Mutating a minibinder against the ribonuclease P protein component

A helix-borne phenylalanine, with a tyrosine one turn away, marked a greasy patch in a site otherwise crowded with lysines and arginines. The site belonged to the ribonuclease P protein component from Ignavibacteriota, and the binder was an 81-residue helical miniprotein. All structures and binding effects here were model predictions, and experiments might show something different.

Target sequence, possibly one domain of the protein: MLKTFGLSKAERIKSKLEFELVYNKGNTLYSNSRKLKAIFYIYTSENSSSKVAFAVFKKAGNAVWRNRVKRLLREIYRTNKYLILDSLKNKSILLVFSLNSVSQKTHPQIYINDLRVDMLNLMTKIGNEF

Starting binder: NVKEEIERLIKKMEEAVERMEKEPGEGAEREFKYIFALYEAILALVDDAPPDDDETYEALEDDAEDIFLEALEIYKKKRKQ

Predicted structure:
């Protein structure tokens, strides 16, 4: 049974090779407000796939706050991933989304609408990179 | 138990990130390899965990992922210097 906190196990980046590819060869994009950023790596493959990680560093907030942010980002990604996946064709992508200027200090209480516009903006930009 | 073992490994990861941040060159690379090995061990333990406690194990995996991704960013910055 797949875990319910986030994406399916198949959609999570977990291997050393995948992390090395995205961080060594990936490109970085920021949302227009620069609240969020993404590192992504696109490569050719016979079976298109996408794998994602959400980096919410411990310095951004306490565990409760960070877990809420990760749930919000996962929900926005899961319901809007067509913005990226419709462009895949014979390609695969590794994605790492992270906070840039958002923290518990700037947003002590954080809601989905604090992140939605920037996340959609980022995902649209990434979809245009194919 | 498995949860206590995972929590112990997470603490070791946190301590190693602190050491790595202070280390130049080869010391930082050694700490990063250790951090990655700890993360892989945690993932293996979570994968074997009983399914009836999925929320607890997902939270532990998420904590480990946060530490690992932070370590990776720190290490990447050190490699550029």
């Amino acid at each position: 049974m797949l875990k319910t906190f986030g994406l399916s196990k198949a959609e999570r980046i977990k291997s050393k090779l995948e992390f090395e590819l995205v961080y060594n060869k990936g490109n970085t994009l920021y949302s227009n407000s620069r609240k969020l950023k993404a590192i992504f790596y696109i490569y050719t493959s016979e079976n298109s796939s996408s794998k994602v990680a959400f980096a919410v560093f411990k310095k951004a907030g306490n565990a409760v706050w960070r877990n809420r942010v990760k749930r919000l980002l996962r929900e926005i990604y899961r319901t809007n991933k067509y913005l990226i996946l419709d462009s895949l064709k014979n390609k695969s992508i590794l994605l790492v989304f992270s906070l840039n200027s958002v923290s518990q200090k700037t947003h002590p209480q954080i809601y989905i609408n604090d992140l939605r516009v920037d996340m959609l903006n980022l995902m649209t930009k990434i979809g245009n990179e194919f | 138990n498995v949860k206590e073992e995972i929590e112990r490994l997470i603490k070791k990861m946190e301590e190693a990130v602190e050491r790595m941040e202070k280390e130049p060159g080869e010391g930082a690379e050694r700490e990063f390899k250790y951090i990655f090995a700890l993360y892989e061990a945690i993932l293996a333990l979570v994968d074997d965990a009983p399914p009836d406690d999925d929320e607890t194990y997902e939270a532990l995996e998420d904590d480990a992922e946060d530490i690992f991704l932070e370590a990776l960013e720190i290490y990447k910055k050190k490699r550029k210097q």

The binder's third helix supplied most of the starting interface. Its acidic residues paired with target R12, K14, R66, K70 and R74, while its F68, L69 and L72 gathered around target F19. Each variant was built on, and compared with, the current lead, meaning the best design up to that point. All mutations were in the binder, and residues of the other chain are marked as the target's.

Variant 1. K80R scored about level with the starting design. Neither lysine nor arginine at this position in helix 3 held a steady contact with the target, so the positive charge had no partner in either form. Binder K76 lost its hydrogen bond to the backbone of target Y23, at no evident cost. The starting design remained the lead.

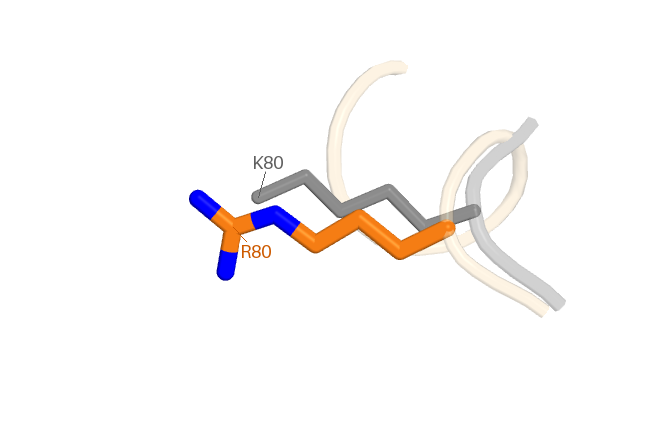
K80R, with no target residue near enough to draw; close-ups show the old side chain in gray, the new one in orange and target residues in blue. Here and below, any dashes link polar atoms that lie close in one sampled model; the discussion ignores those that don't recur across predictions.

Variant 2. V46W with D66Y was predicted to bind far worse, and the binder could no longer be placed on the target with confidence. V46, in helix 2, had made no steady contact. D66, in helix 3, had rested against target V56 and formed salt bridges with target R66 and K70. Tyrosine removed that charge and added bulk, a plausible cause, though the tryptophan could also have disturbed the binder's fold. Both were discarded.

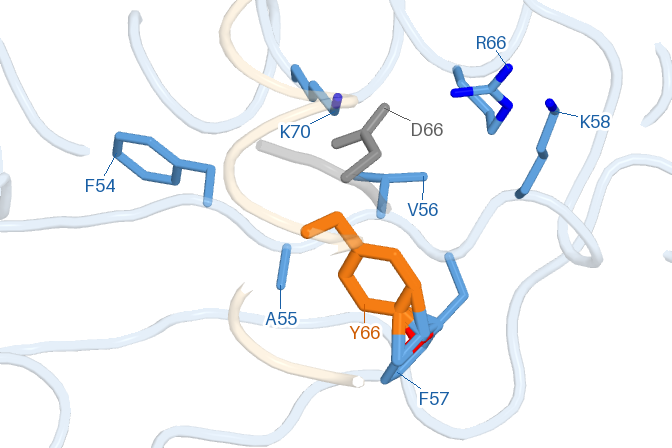
D66Y, shown with target V56, F57, R66 and K70.

Variant 3. A59P with E70S left predicted binding essentially unchanged. Proline only grazed target N67, where alanine had had no steady partner. Serine kept the glutamate's contact with target F57 and added a hydrogen bond to the backbone of target K58. Proline tends to strain a helix, so a gain and a loss may have cancelled. Neither was kept.

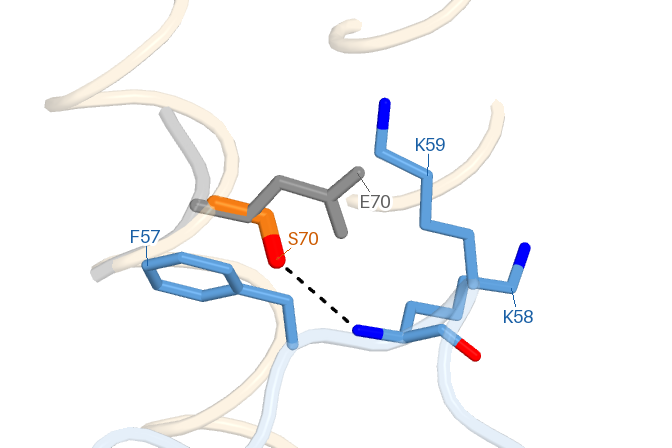
E70S, shown with target F57, K58 and K59.

Variant 4. E73D scored on a par with the current lead and was not adopted. The shorter acid still paired with target K37 and lay against target F57. Elsewhere, binder D62 and E65 lost their salt bridges to target K70, and L69 lost touch with target Y23. These changes did not explain the even result.

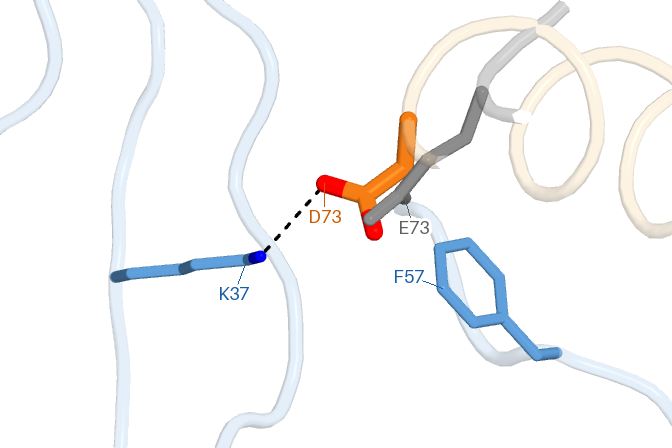
E73D, shown with target K37 and F57.

Variant 5. E55M with D66W gave a far poorer predicted binder, with no reliable bound arrangement, and was dropped. E55 had not engaged the target steadily, whereas D66 again gave up its place by target V56, R66 and K70. The same collapse with a different companion mutation suggested that a large aromatic ring did not fit at 66, although neither variant isolated it.

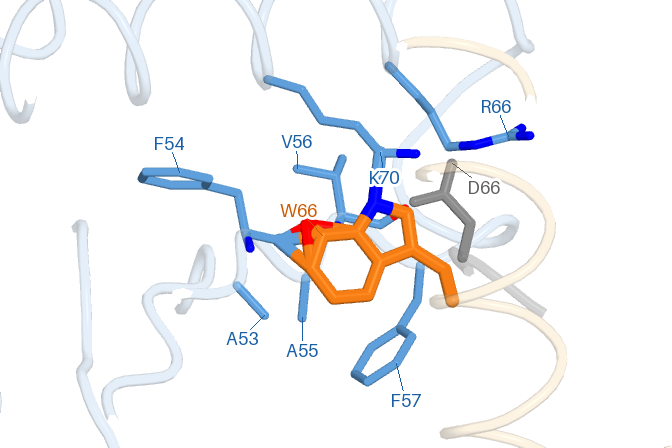
D66W, shown with target A55, V56, R66 and K70.

Variant 6. E65D with E70Q scored below the current lead. The shortened acid at 65 traded target K70 for target K14, and glutamine at 70 stayed against target F57. New contacts appeared, including binder Y39 against target F19 and a hydrogen bond from D66 to the backbone of target V56, but did not rescue the pair. Shorter reach at 65 or lost charge near a basic surface may have mattered. Both were left behind.

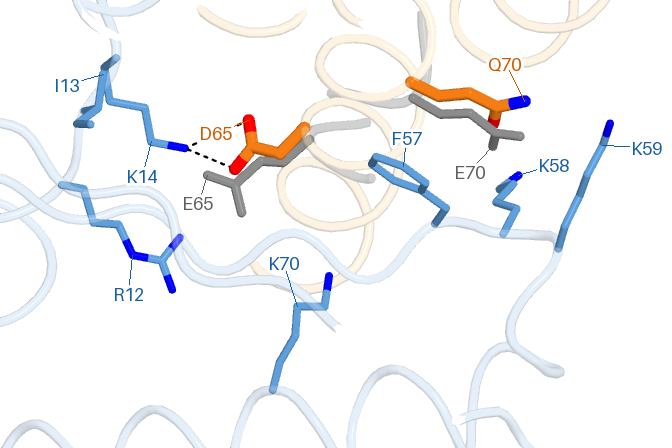
E65D and E70Q, shown with target K14, F57 and K70.

Variant 7. E58N was predicted to bind about as well as the current lead, which stayed in place. Glutamate had leaned on target F5, while asparagine found no steady partner. Binder F36 reached target F19, and L69 and K76 lost contacts with target Y23. The contact near the target's N-terminus appeared dispensable.

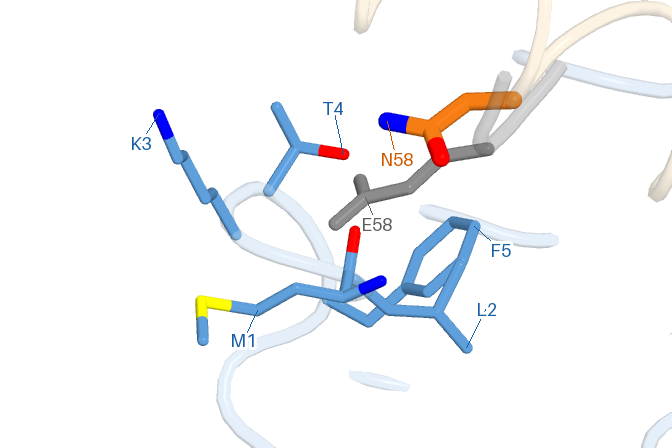
E58N, shown with target residues M1 through F5.

Variant 8. A59Y with E73M made no clear difference to predicted binding. Tyrosine reached target N67, which alanine had not. Methionine gave up the salt bridge with target K37 but lay against both target Y23 and F57, as suited a flexible nonpolar chain. The added packing may have offset the lost charge pair. Neither mutation was retained.

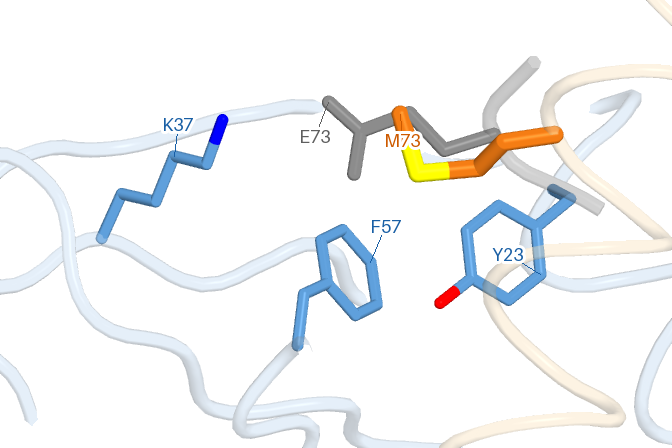
E73M, shown with target Y23, K37 and F57.

Variant 9. F68Y with K76L was predicted to bind better. The ring at 68 stayed on target F19. Leucine at 76 gave up the lysine's hydrogen bond to the backbone of target Y23 and nestled against target Y23 and N24, plausibly covering that aromatic edge while removing a positive charge near a basic protein. Binder L69 shifted from target A55 to F57, E65 met target F19, and D66 bonded to the backbone of target V56, while D62 and E65 lost salt bridges to target K70. Credit could not be divided between the mutations, and the pair became the current lead.

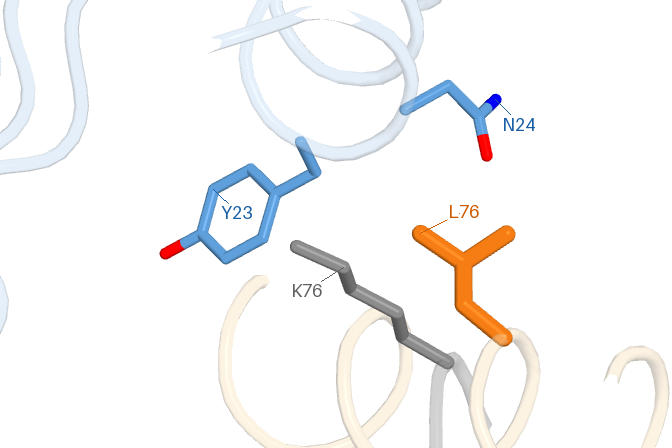
K76L, shown with target Y23 and N24.

Variant 10. K33D scored much the same as the current lead. The helix 2 lysine had had no steady partner, and aspartate formed a salt bridge with target K16. Binder E58 and E65 also paired with target R71 and K70, respectively, and L43 met target K14. Exposed charge pairs compete with water, which may explain why they added so little. The mutation was not carried forward.

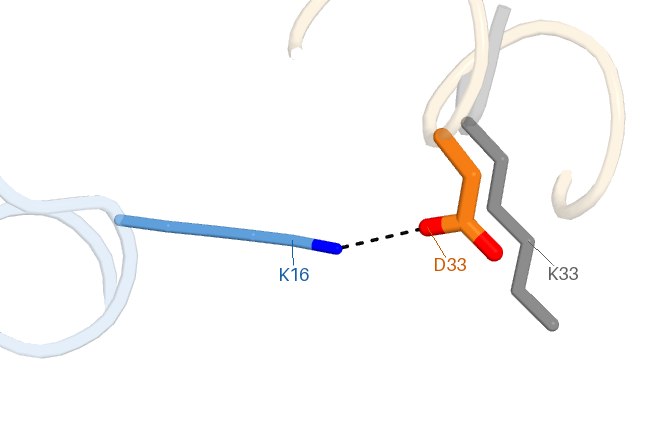
K33D, shown with target K16.

Variant 11. Y68F with E73A was a poorer predicted binder and was set aside. Phenylalanine still sat on target F19, but alanine touched only target F57, whereas glutamate in the current lead had also reached target Y23. The hydrogen bond from binder D66 to target V56 disappeared, and L69 slid back from target F57 to A55. Either the tyrosine hydroxyl or a side chain larger than alanine at 73 could have been helping to seat the helix.

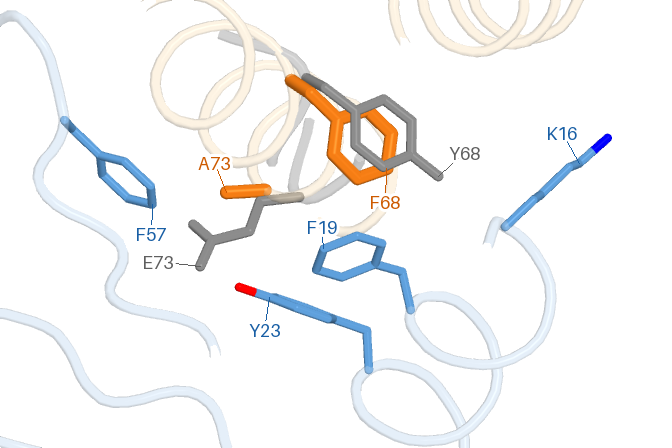
E73A and Y68F, shown with target F19, Y23 and F57.

Variant 12. With D52E, predicted binding held about steady. This loop position made no lasting target contact with either acid, so the extra length had little to act on. Salt bridges from binder D47 to target K9 and from D66 to target R66 lapsed without an evident penalty. The current lead was unchanged.

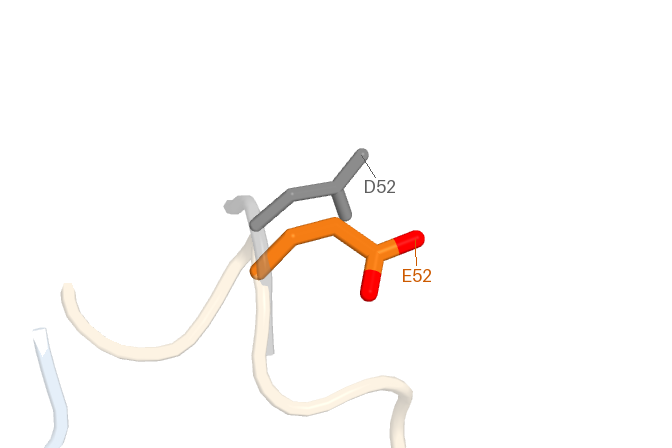
D52E, with no target residue near enough to draw.

Variant 13. F36W scored above the current lead and replaced it. Phenylalanine in helix 2 had lain against target K16, and tryptophan covered both target S15 and K16. Binder E65 also moved from target F19 back to a salt bridge with target K70. A lysine's stalk offers nonpolar surface, and the broader ring probably buried more of it and of the neighbouring serine.

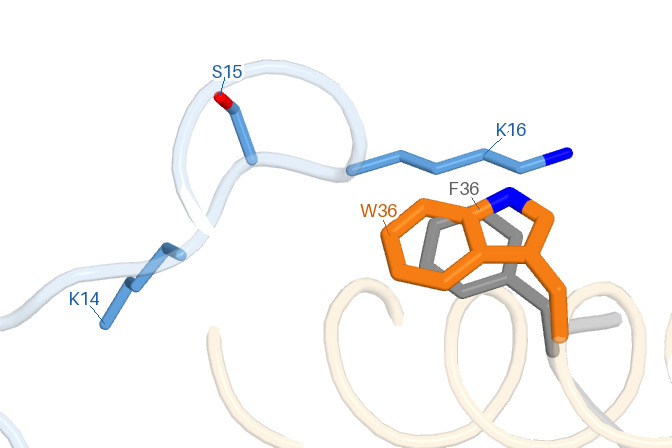
F36W, shown with target K14, S15 and K16.

Variant 14. E58D with D62L was predicted to bind worse, and neither was kept. E58 had been paired with target R12 in the current lead, but aspartate merely brushed target K3, T4 and F5. Leucine at 62 kept the packing and backbone hydrogen bond with target K70 but could not replace the salt bridges to target R12 and R74. Binder E65 also lost target R12 and K70. Since E58N had been tolerated earlier, removing the acid at 62 was the likelier cause.

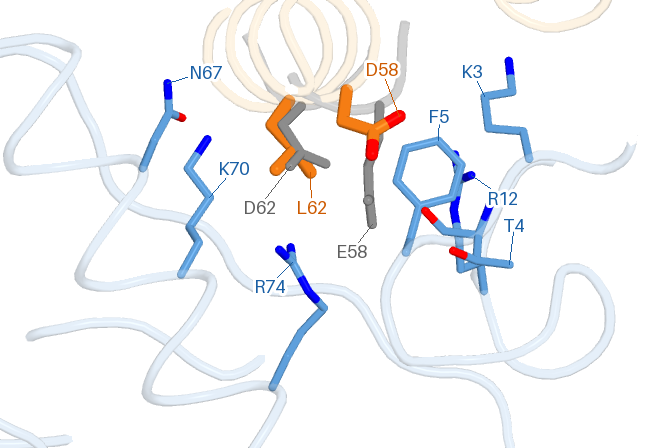
D62L and E58D, shown with target F5, R12, K70 and R74.

Variant 15. D66A with E70W scored below the current lead, which was retained. Alanine lost the hydrogen bond to the backbone of target V56 and the salt bridge to target K70, leaving only glancing contacts. Tryptophan lay on target F57, as glutamate had, without finding another partner, and binder E65 lost target K70. With small and large replacements at 66 all in poorer variants, the aspartate's own chemistry seemed to matter, though the tryptophan may have contributed.

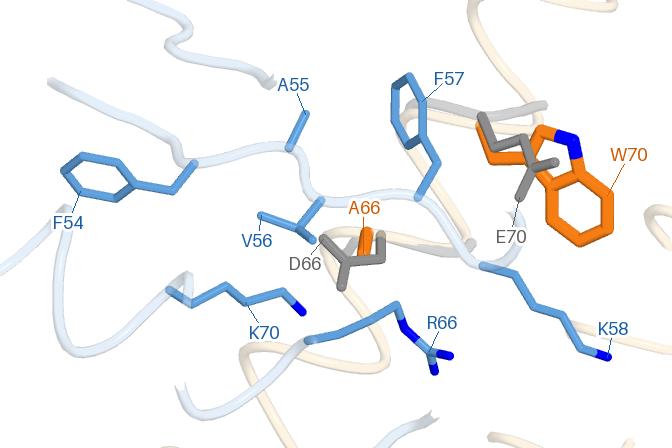
D66A and E70W, shown with target V56, F57, R66 and K70.

Variant 16. E61W gave a better predicted binder and became the current lead. Glutamate had formed a salt bridge with target K14, whereas tryptophan spread across target K9, R12 and K14. Binder D47 lost its pairing with target K9. Long basic side chains can lie against an aromatic face, and that broad contact apparently outweighed the lost salt bridges.

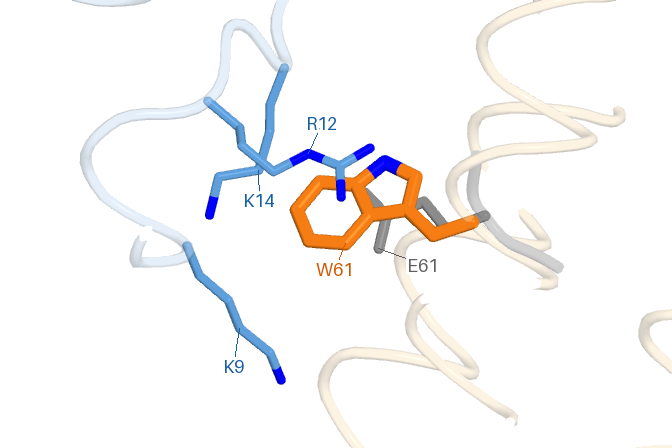
E61W, shown with target K9, R12 and K14.

Variant 17. F32Y with K80R was predicted to bind better, and both were carried forward. Phenylalanine in helix 2 had only skimmed target E20. Tyrosine settled against target K16 and E20 and hydrogen-bonded to the latter, a natural role for its hydroxyl, while binder W36 extended to target F19. Arginine at 80, where lysine had had no steady contact, just brushed target Y23. K80R alone had been neutral on the starting design, so tyrosine was the likelier source of the gain.

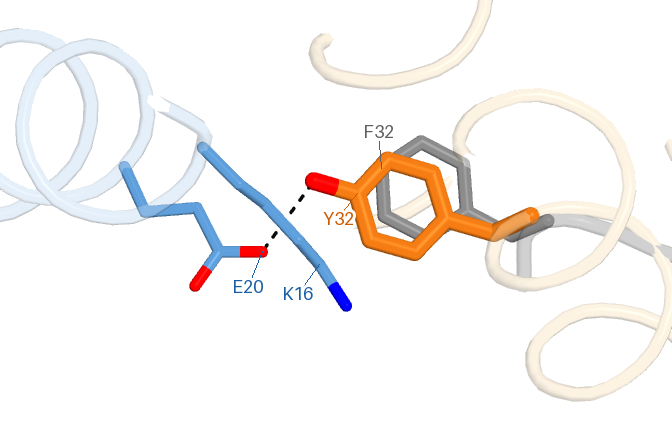
F32Y, shown with target K16 and E20.

Variant 18. L72K scored below the current lead and was not kept. Lysine preserved the leucine's contacts with target F19, E20 and Y23 and added a salt bridge with target E20. However, binder Y32 lost its packing against target K16 and E20, and L76 lost target N24. A charge beside the aromatic patch probably cost more than the new pairing returned.

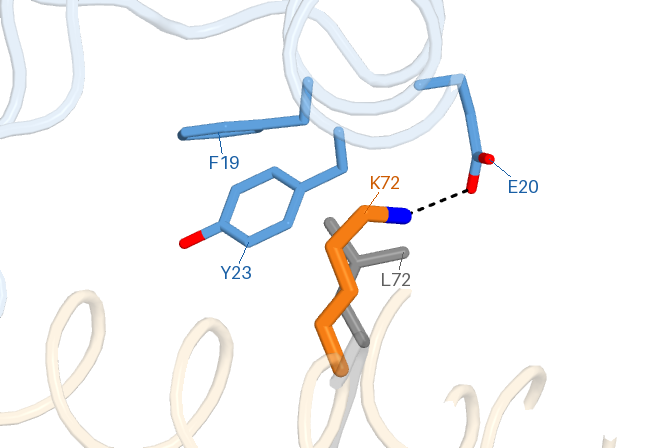
L72K, shown with target F19, E20 and Y23.

The best design overall was variant 17, carrying F32Y, F36W, E61W, F68Y, K76L and K80R. It was predicted to bind far better than the starting design, with a confidently modelled interface.

Final binder: NVKEEIERLIKKMEEAVERMEKEPGEGAEREYKYIWALYEAILALVDDAPPDDDETYEALWDDAEDIYLEALEIYLKKRRQ

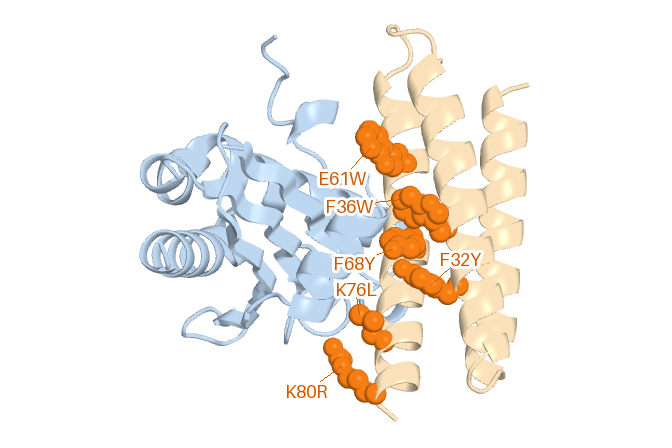
The final complex, with the target in pale blue, the binder in pale orange and side chains that differ from the start as orange spheres.

For this target, the predictions favored a largely nonpolar cover over its F19, Y23 and F57. Binder Y68, L69, L72 and L76 supplied it, helped by the side chains of E70 and E73. Around that patch they favored aromatic rings against the target's long charged residues: tryptophan at binder 36 on target S15, K16 and F19, tryptophan at 61 on target K9, R12 and K14, and probably tyrosine at 32, bonded to target E20.

They also favored keeping acids at binder 62, 65 and 66, facing target R12, R66, K70 and R74, with aspartate at 66 small enough to sit against the backbone of target V56. The changes to avoid were lysine at 72 and, on the evidence of paired mutations, bulky rings at 66 or loss of the acid at 62 or 66. An extra exposed salt bridge, or a conservative swap away from the interface, brought no predicted gain on its own.